# Fitting a minibinder to the terminase small subunit

The binding site on the terminase small subunit posed a mixed chemical problem. An exposed phenylalanine and isoleucine lay along a helix among arginines, aspartates and a lysine, so a binder had to cover a greasy patch while accommodating the charges around it. Every structure and binding effect described here came from computation rather than measurement.

Target sequence: MREKVINHGAPHMAKTETVDLALVMLDEQKAALGASRTFTFHEVRAAFIDAKALTTLEATLHKIAEHECNGYRSDITERFDIRRRDKAQAAATAIAERYGLTLDFNGDPRGSALKIKTPHTGRYNGFGGREDGWCV

Starting minibinder, 72 residues: SLSPAETRAMRARIDPHFVAIFDTVQRNPDPRLIRAFIRSLQRQKDAVDLSDTAIRDYYQDALDVLEQVAAQ

Backbone model:
Amino acid sequence: MREKVINHGAPHMAKTETVDLALVMLDEQKAALGASRTFTFHEVRAAFIDAKALTTLEATLHKIAEHECNGYRSDITERFDIRRRDKAQAAATAIAERYGLTLDFNGDPRGSALKIKTPHTGRYNGFGGREDGWCV
Amino acid sequence: SLSPAETRAMRARIDPHFVAIFDTVQRNPDPRLIRAFIRSLQRQKDAVDLSDTAIRDYYQDALDVLEQVAAQ
């Protein structure tokens, strides 16, 4: 059943939510390609690894946003964060391209630092809690 | 290997340690001190399970920055 709107309200996802995100990502990929919505075991496993990666990347971006909000005391910390933000955004973008996701990196540092949308299925909108249900 | 939640918790624990090291090096960029920090962080990274790539990468990013500072 792929019509259910899945809301991942917390910025830090539990294990079961990662499986749900993986299936949402696969559903979006297949919908974007006009392909069959039956998933193989290997596709689900790969999507689960990618969903875990996205969750970790969101946590990275959230910590960096927290540092920026608090202000930097050290140029070295700022350089560390810039390097890590660039890498995290590039990695998240590469994952999103594989699944046809739309990303928004403009999050509230006290909420989600990465929002994910599924423009073809409308099943997912955000990491940090709000579910709009519609991405077109 | 660590779950995403466990990874976030470990990074949150490690983060203040990295910030403190960076602040210390900024105030006192002594090459011997920087090399001591590099050696310590390398040992800590080496103790992390190979499958926990997110944590190992976090350590490697800190090491890369410290090595750049040491080369200045």

The binder faced the site with its first and third helices. Each mutant was made from, and compared with, the best design up to that point, called the reference.

## 1. Phenylalanine 22 to methionine

The binder's Phe22, on helix 1, rested against the target's Ile76, Thr77 and Phe80. Changing it to methionine was predicted to diminish binding sharply. No reliable bound structure emerged, perhaps because a flexible chain, though hydrophobic, could not replace a broad, rigid ring.

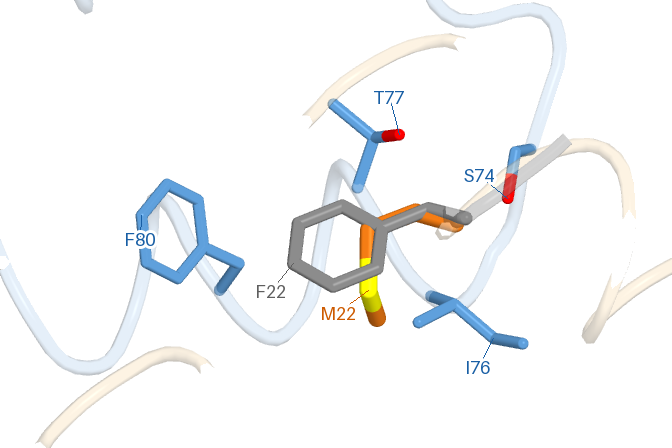
Phenylalanine 22 to methionine overlaid on the reference pose, with the old side chain gray, the new one orange, and target residues including Ile76 and Phe80 blue. Only one of the repeated predictions is pictured each time, with dashes for its possible hydrogen bonds; the discussion ignores those that don't recur across predictions.

## 2. Alanine 62 to phenylalanine

On binder helix 3, Ala62 touched the target's Phe80 with its methyl group. Phenylalanine here was predicted to diminish binding greatly, leaving the binder's placement uncertain. Aromatic rings often pair well, but this gap probably had no room for another.

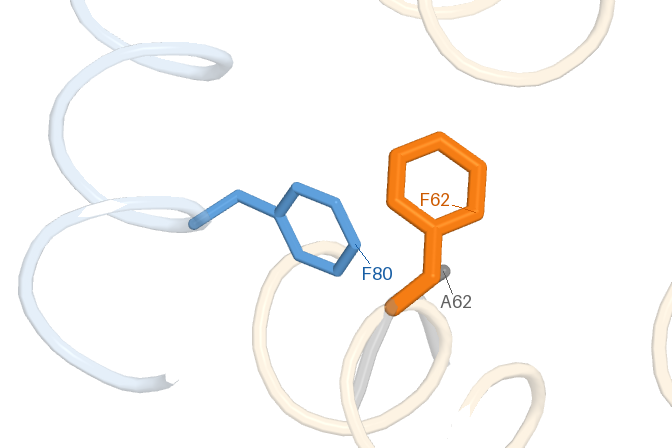
Alanine 62 to phenylalanine on the reference pose, beside target Phe80.

## 3. Glutamine 72 to glutamate

Gln72, at the binder's C-terminal end, only grazed the target's Arg79. Its mutation to glutamate was predicted to boost binding, and this mutant became the reference. Glu72 formed a salt bridge with Arg79. Because glutamine and glutamate are nearly the same shape, the added negative charge was the likely source of the gain.

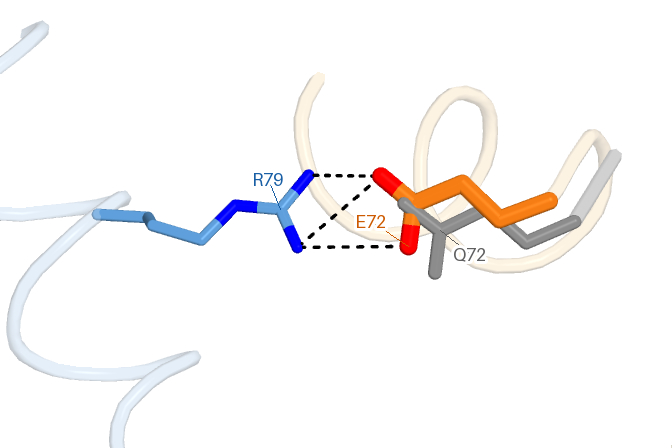
Glutamine 72 to glutamate, with target Arg79.

## 4. Aspartate 23 to glutamate

In the new reference, Asp23 on binder helix 1 brushed the target's Arg73, Ser74 and Thr77. Lengthening it to glutamate left predicted binding essentially unchanged, so aspartate stayed. Glu23 still only skimmed Arg73 and Ser74, although the binder's Gln26 gained contact with Ser74. The same charge on a longer arm apparently offered little.

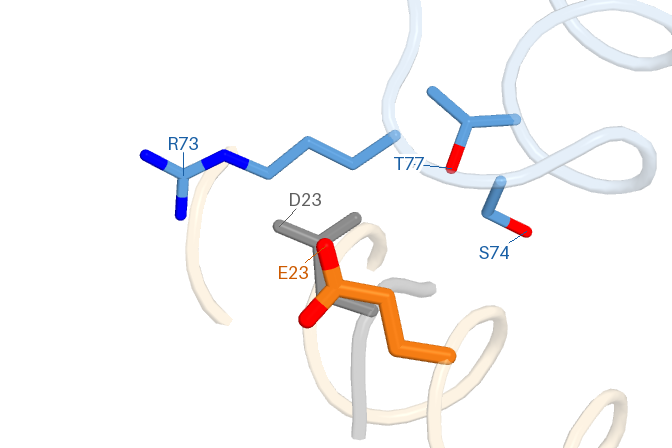
Aspartate 23 to glutamate, with target Arg73, Ser74 and Thr77.

## 5. Phenylalanine 22 to tyrosine

Tyrosine added a hydroxyl to the binder's Phe22, the ring covering target Ile76, Thr77 and Phe80. This small addition was predicted to diminish binding severely, and the model gave no dependable complex. The hydroxyl may have crowded the target or been buried without a hydrogen-bond partner.

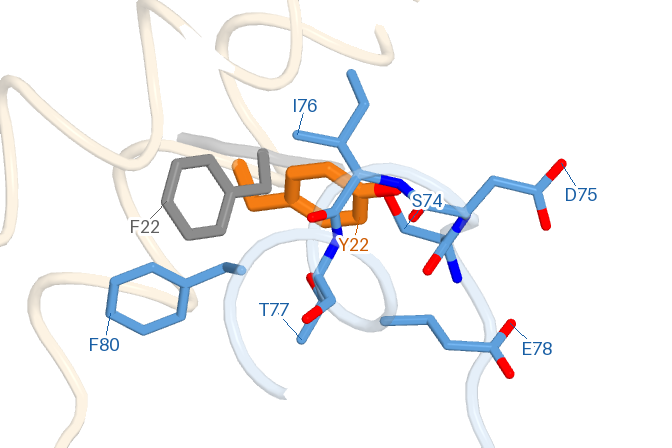
Phenylalanine 22 to tyrosine on the reference pose, with target Ser74 through Glu78 and Phe80.

## 6. Phenylalanine 22 to leucine

Leucine put a branched hydrocarbon where the binder's Phe22 had met target Ile76, Thr77 and Phe80. Predicted binding diminished steeply, with no convincing docked arrangement. As with methionine, greasiness alone seemed insufficient without the ring's flat shape.

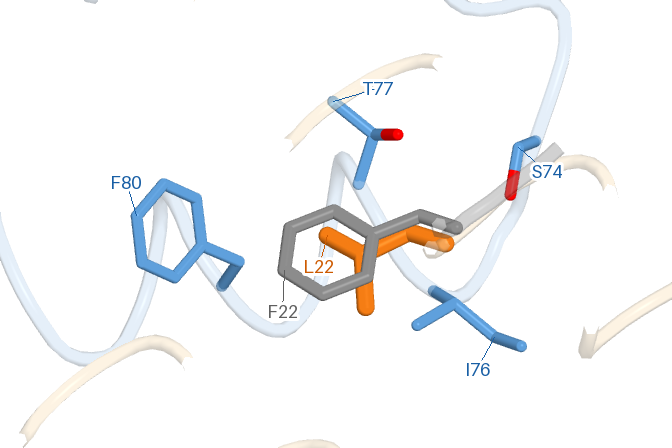
Phenylalanine 22 to leucine on the reference pose, near target Ile76, Thr77 and Phe80.

## 7. Glutamine 26 to lysine

Gln26, on binder helix 1, made a hydrogen bond to the backbone of the target's Asp75. A lysine in its place was predicted to diminish binding by a wide margin. The binder could not be placed with confidence, but a long, positive side chain may have been unwelcome near the target's Arg73.

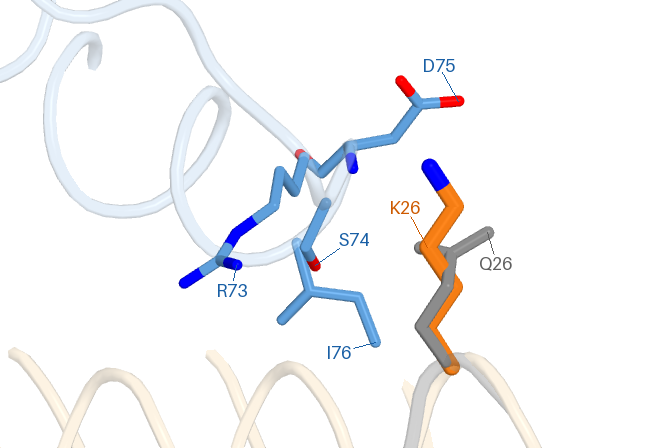
Glutamine 26 to lysine on the reference pose, with target Arg73 through Ile76.

## 8. Arginine 11 to phenylalanine

Arg11, on binder helix 1, hydrogen-bonded to the target's Thr60 but also lay near the like charge of target Arg84. Swapping it for phenylalanine was predicted to diminish binding strongly, and no trustworthy pose resulted. Any relief from repulsion was apparently outweighed by trading a flexible, polar side chain for a stiff ring.

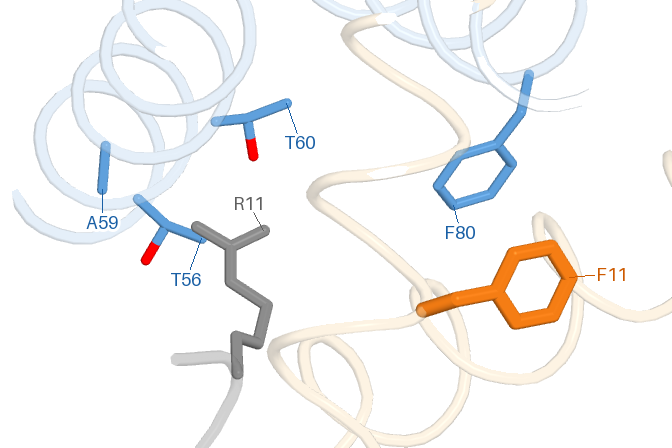
Arginine 11 to phenylalanine on the reference pose, with target Thr56, Ala59, Thr60 and Phe80.

## 9. Arginine 11 to leucine

Leucine was a more compact replacement for the binder's Arg11, which reached target Thr60 and approached Arg84. It too was predicted to diminish binding greatly, with the complex left unresolved. That suggested the bulk of a ring was not the whole problem, since leucine also lacks arginine's reach and polar tip.

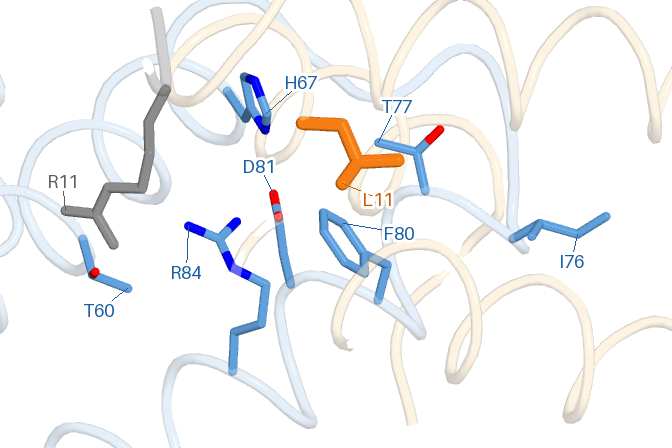
Arginine 11 to leucine on the reference pose, with target residues including Thr60, Asp81 and Arg84.

## 10. Phenylalanine 22 to histidine

Histidine kept a flat ring at binder position 22, where phenylalanine lay against target Ile76, Thr77 and Phe80. The mutation was predicted to diminish binding drastically and yielded no credible pose. A smaller, more polar ring was probably a poor match for this largely hydrophobic surface.

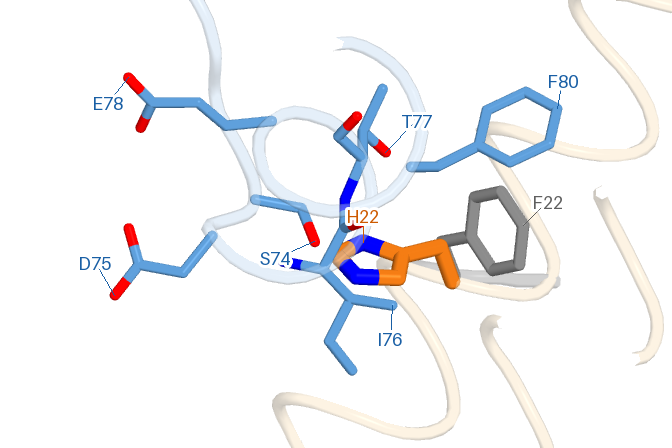
Phenylalanine 22 to histidine on the reference pose, with target Ser74 through Glu78 and Phe80.

## 11. Arginine 11 to methionine

Methionine preserved some of the length and flexibility of the binder's Arg11, without the charged group that bonded to target Thr60 near Arg84. Once again, predicted binding diminished sharply and the bound geometry was uncertain. Together with phenylalanine and leucine, this pointed to a need for arginine's charge, polarity or full reach.

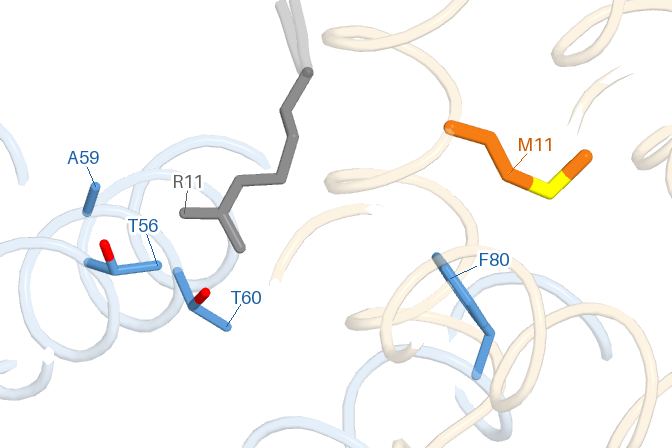
Arginine 11 to methionine on the reference pose, near target Thr56, Ala59 and Thr60.

## 12. Tyrosine 58 to phenylalanine

Tyr58, on binder helix 3, leaned on the target's Phe80 and Arg84. Removing its hydroxyl to give phenylalanine was predicted to diminish binding heavily, and no well-defined complex remained. The contacts did not explain this, as the tyrosine had shown no hydrogen bond to the target.

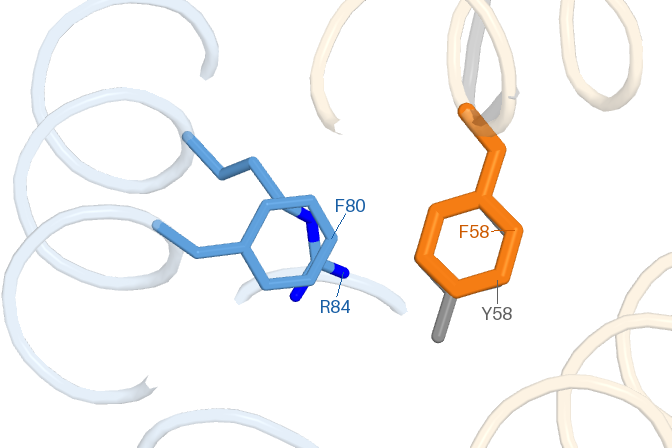
Tyrosine 58 to phenylalanine on the reference pose, with target Phe80 and Arg84.

## 13. Glutamine 68 to tyrosine

Gln68, also on binder helix 3, made only glancing contact with the target's Arg79 and Arg83. With tyrosine there, binding was predicted to diminish greatly. The binder adopted a different pose, in which Tyr68 lay against the target's Leu23, Phe39 and Val44. The new ring may have favored that other hydrophobic patch at the expense of the original interface.

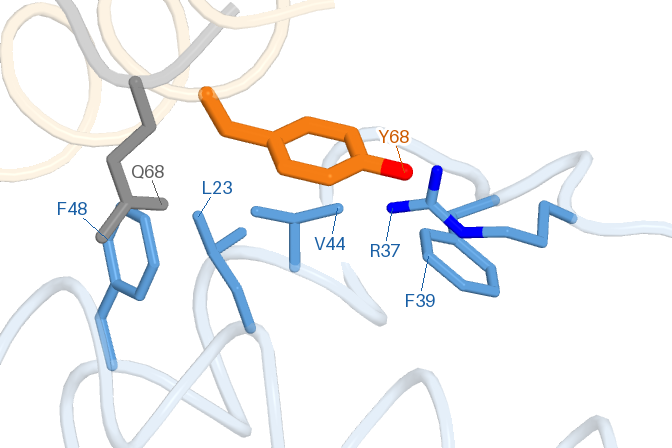
Glutamine 68 to tyrosine, with the reference binder overlaid on the mutant's pose near target Leu23, Phe39 and Val44.

## 14. Phenylalanine 22 to valine

Valine shortened the side chain with which binder position 22 reached target Ile76, Thr77 and Phe80. It was predicted to diminish binding severely, without a reliable pose. Valine was probably too short to span the patch, and its branching close to the backbone generally suits helices poorly.

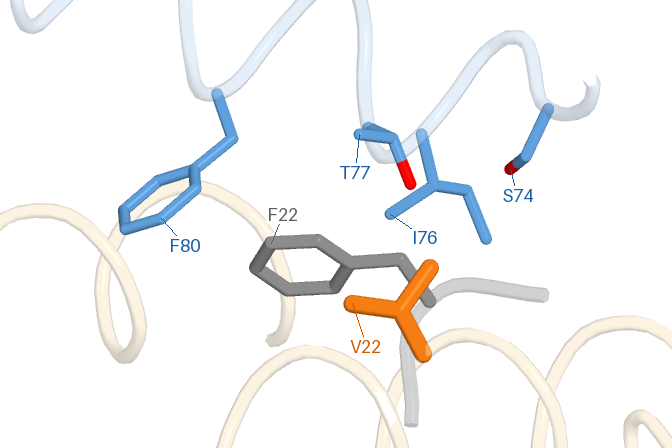
Phenylalanine 22 to valine, with target Ser74, Ile76, Thr77 and Phe80.

## 15. Glutamine 26 to aspartate

Aspartate replaced the binder's Gln26, whose amide bonded to the backbone of target Asp75. This mutation was predicted to boost binding, and it joined Glu72 in the reference.

Asp26 gave up that bond and settled against the target's Ser74 and Ile76, close to the like charge of Asp75. Elsewhere, binder Asp23 gained a hydrogen bond to Ser74, while binder Ala62 lost contact with target Phe80. Given the lysine result, a short, acidic residue may have fitted better beside the target loop carrying Arg73, although these mixed changes left the cause unclear.

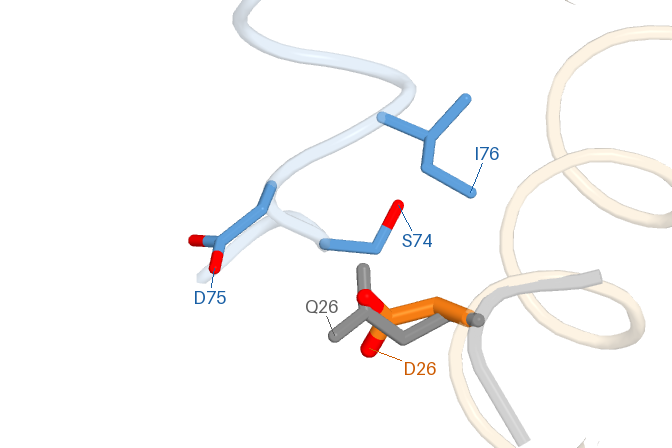
Glutamine 26 to aspartate, with target Ser74, Asp75 and Ile76.

## 16. Aspartate 15 to arginine

Asp15, on binder helix 1, touched the target's Lys63 and hydrogen-bonded to its His67. Reversing the charge with arginine was predicted to boost binding, and the mutation was kept.

Arg15 retained a hydrogen bond to His67, packed against it, and formed a salt bridge with target Asp81. Salt bridges also appeared from binder Asp23 to target Arg73 and from binder Asp61 to target Arg84, and binder Ala62 returned to Phe80. In exchange, the binder's Pro4, Arg8 and Arg11 lost their respective contacts with target Lys52, Ala59 and Thr60. Arginine's reach to Asp81 plausibly helped reseat the binder.

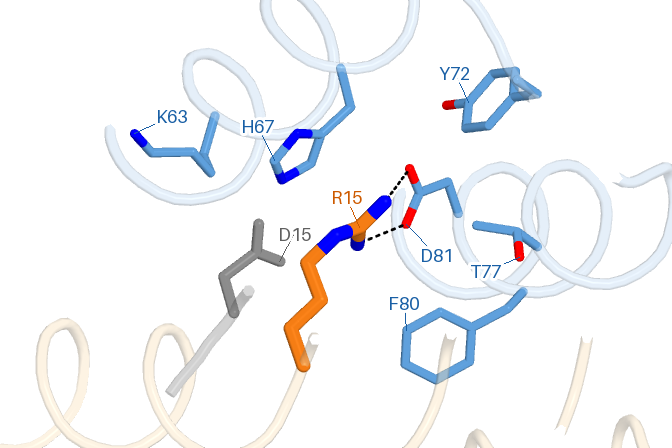
Aspartate 15 to arginine, with target residues including Lys63, His67 and Asp81.

## What the target wants from a binder

The best design combined aspartate 15 to arginine, glutamine 26 to aspartate and glutamine 72 to glutamate. It was predicted to bind far better than the starting design, and its interface was modelled with confidence.

Final sequence: SLSPAETRAMRARIRPHFVAIFDTVDRNPDPRLIRAFIRSLQRQKDAVDLSDTAIRDYYQDALDVLEQVAAE

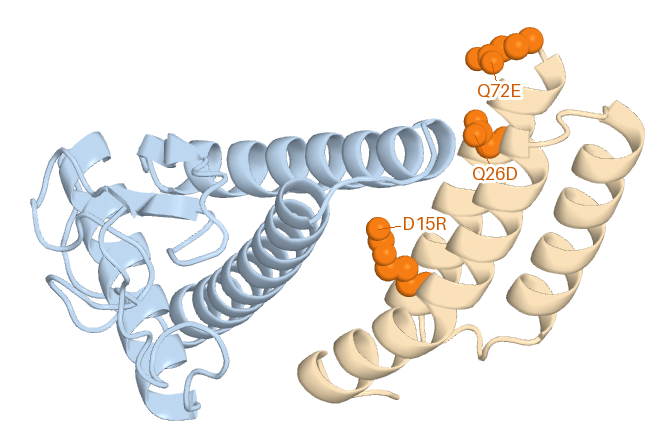
The whole final complex, with the target pale blue, the binder pale orange and the mutated side chains as orange spheres.

The predictions favored a closely fitted hydrophobic center. The binder's Phe18, Phe22, Tyr58, Ala62 and Val65 gathered around target Phe80, while Phe22, Val25 and Val69 covered target Ile76. Position 22 preferred phenylalanine to every alternative tried, position 58 preferred tyrosine to phenylalanine, and position 62 did better small.

Around that center, they favored mostly complementary charges. Binder Arg15 paired with target Asp81, and the binder's acidic Asp23, Asp61, Asp64 and Glu72 met the target's basic rim of Arg73, Arg79, Arg83, Arg84 and Lys87. A short aspartate suited binder position 26, beside target Ser74.

The predictions argued against lysine at binder position 26, bulky rings at 62 or 68, and hydrophobic replacements for Arg11. That arginine's role remained uncertain, because the best design kept the residue but lost its hydrogen bond.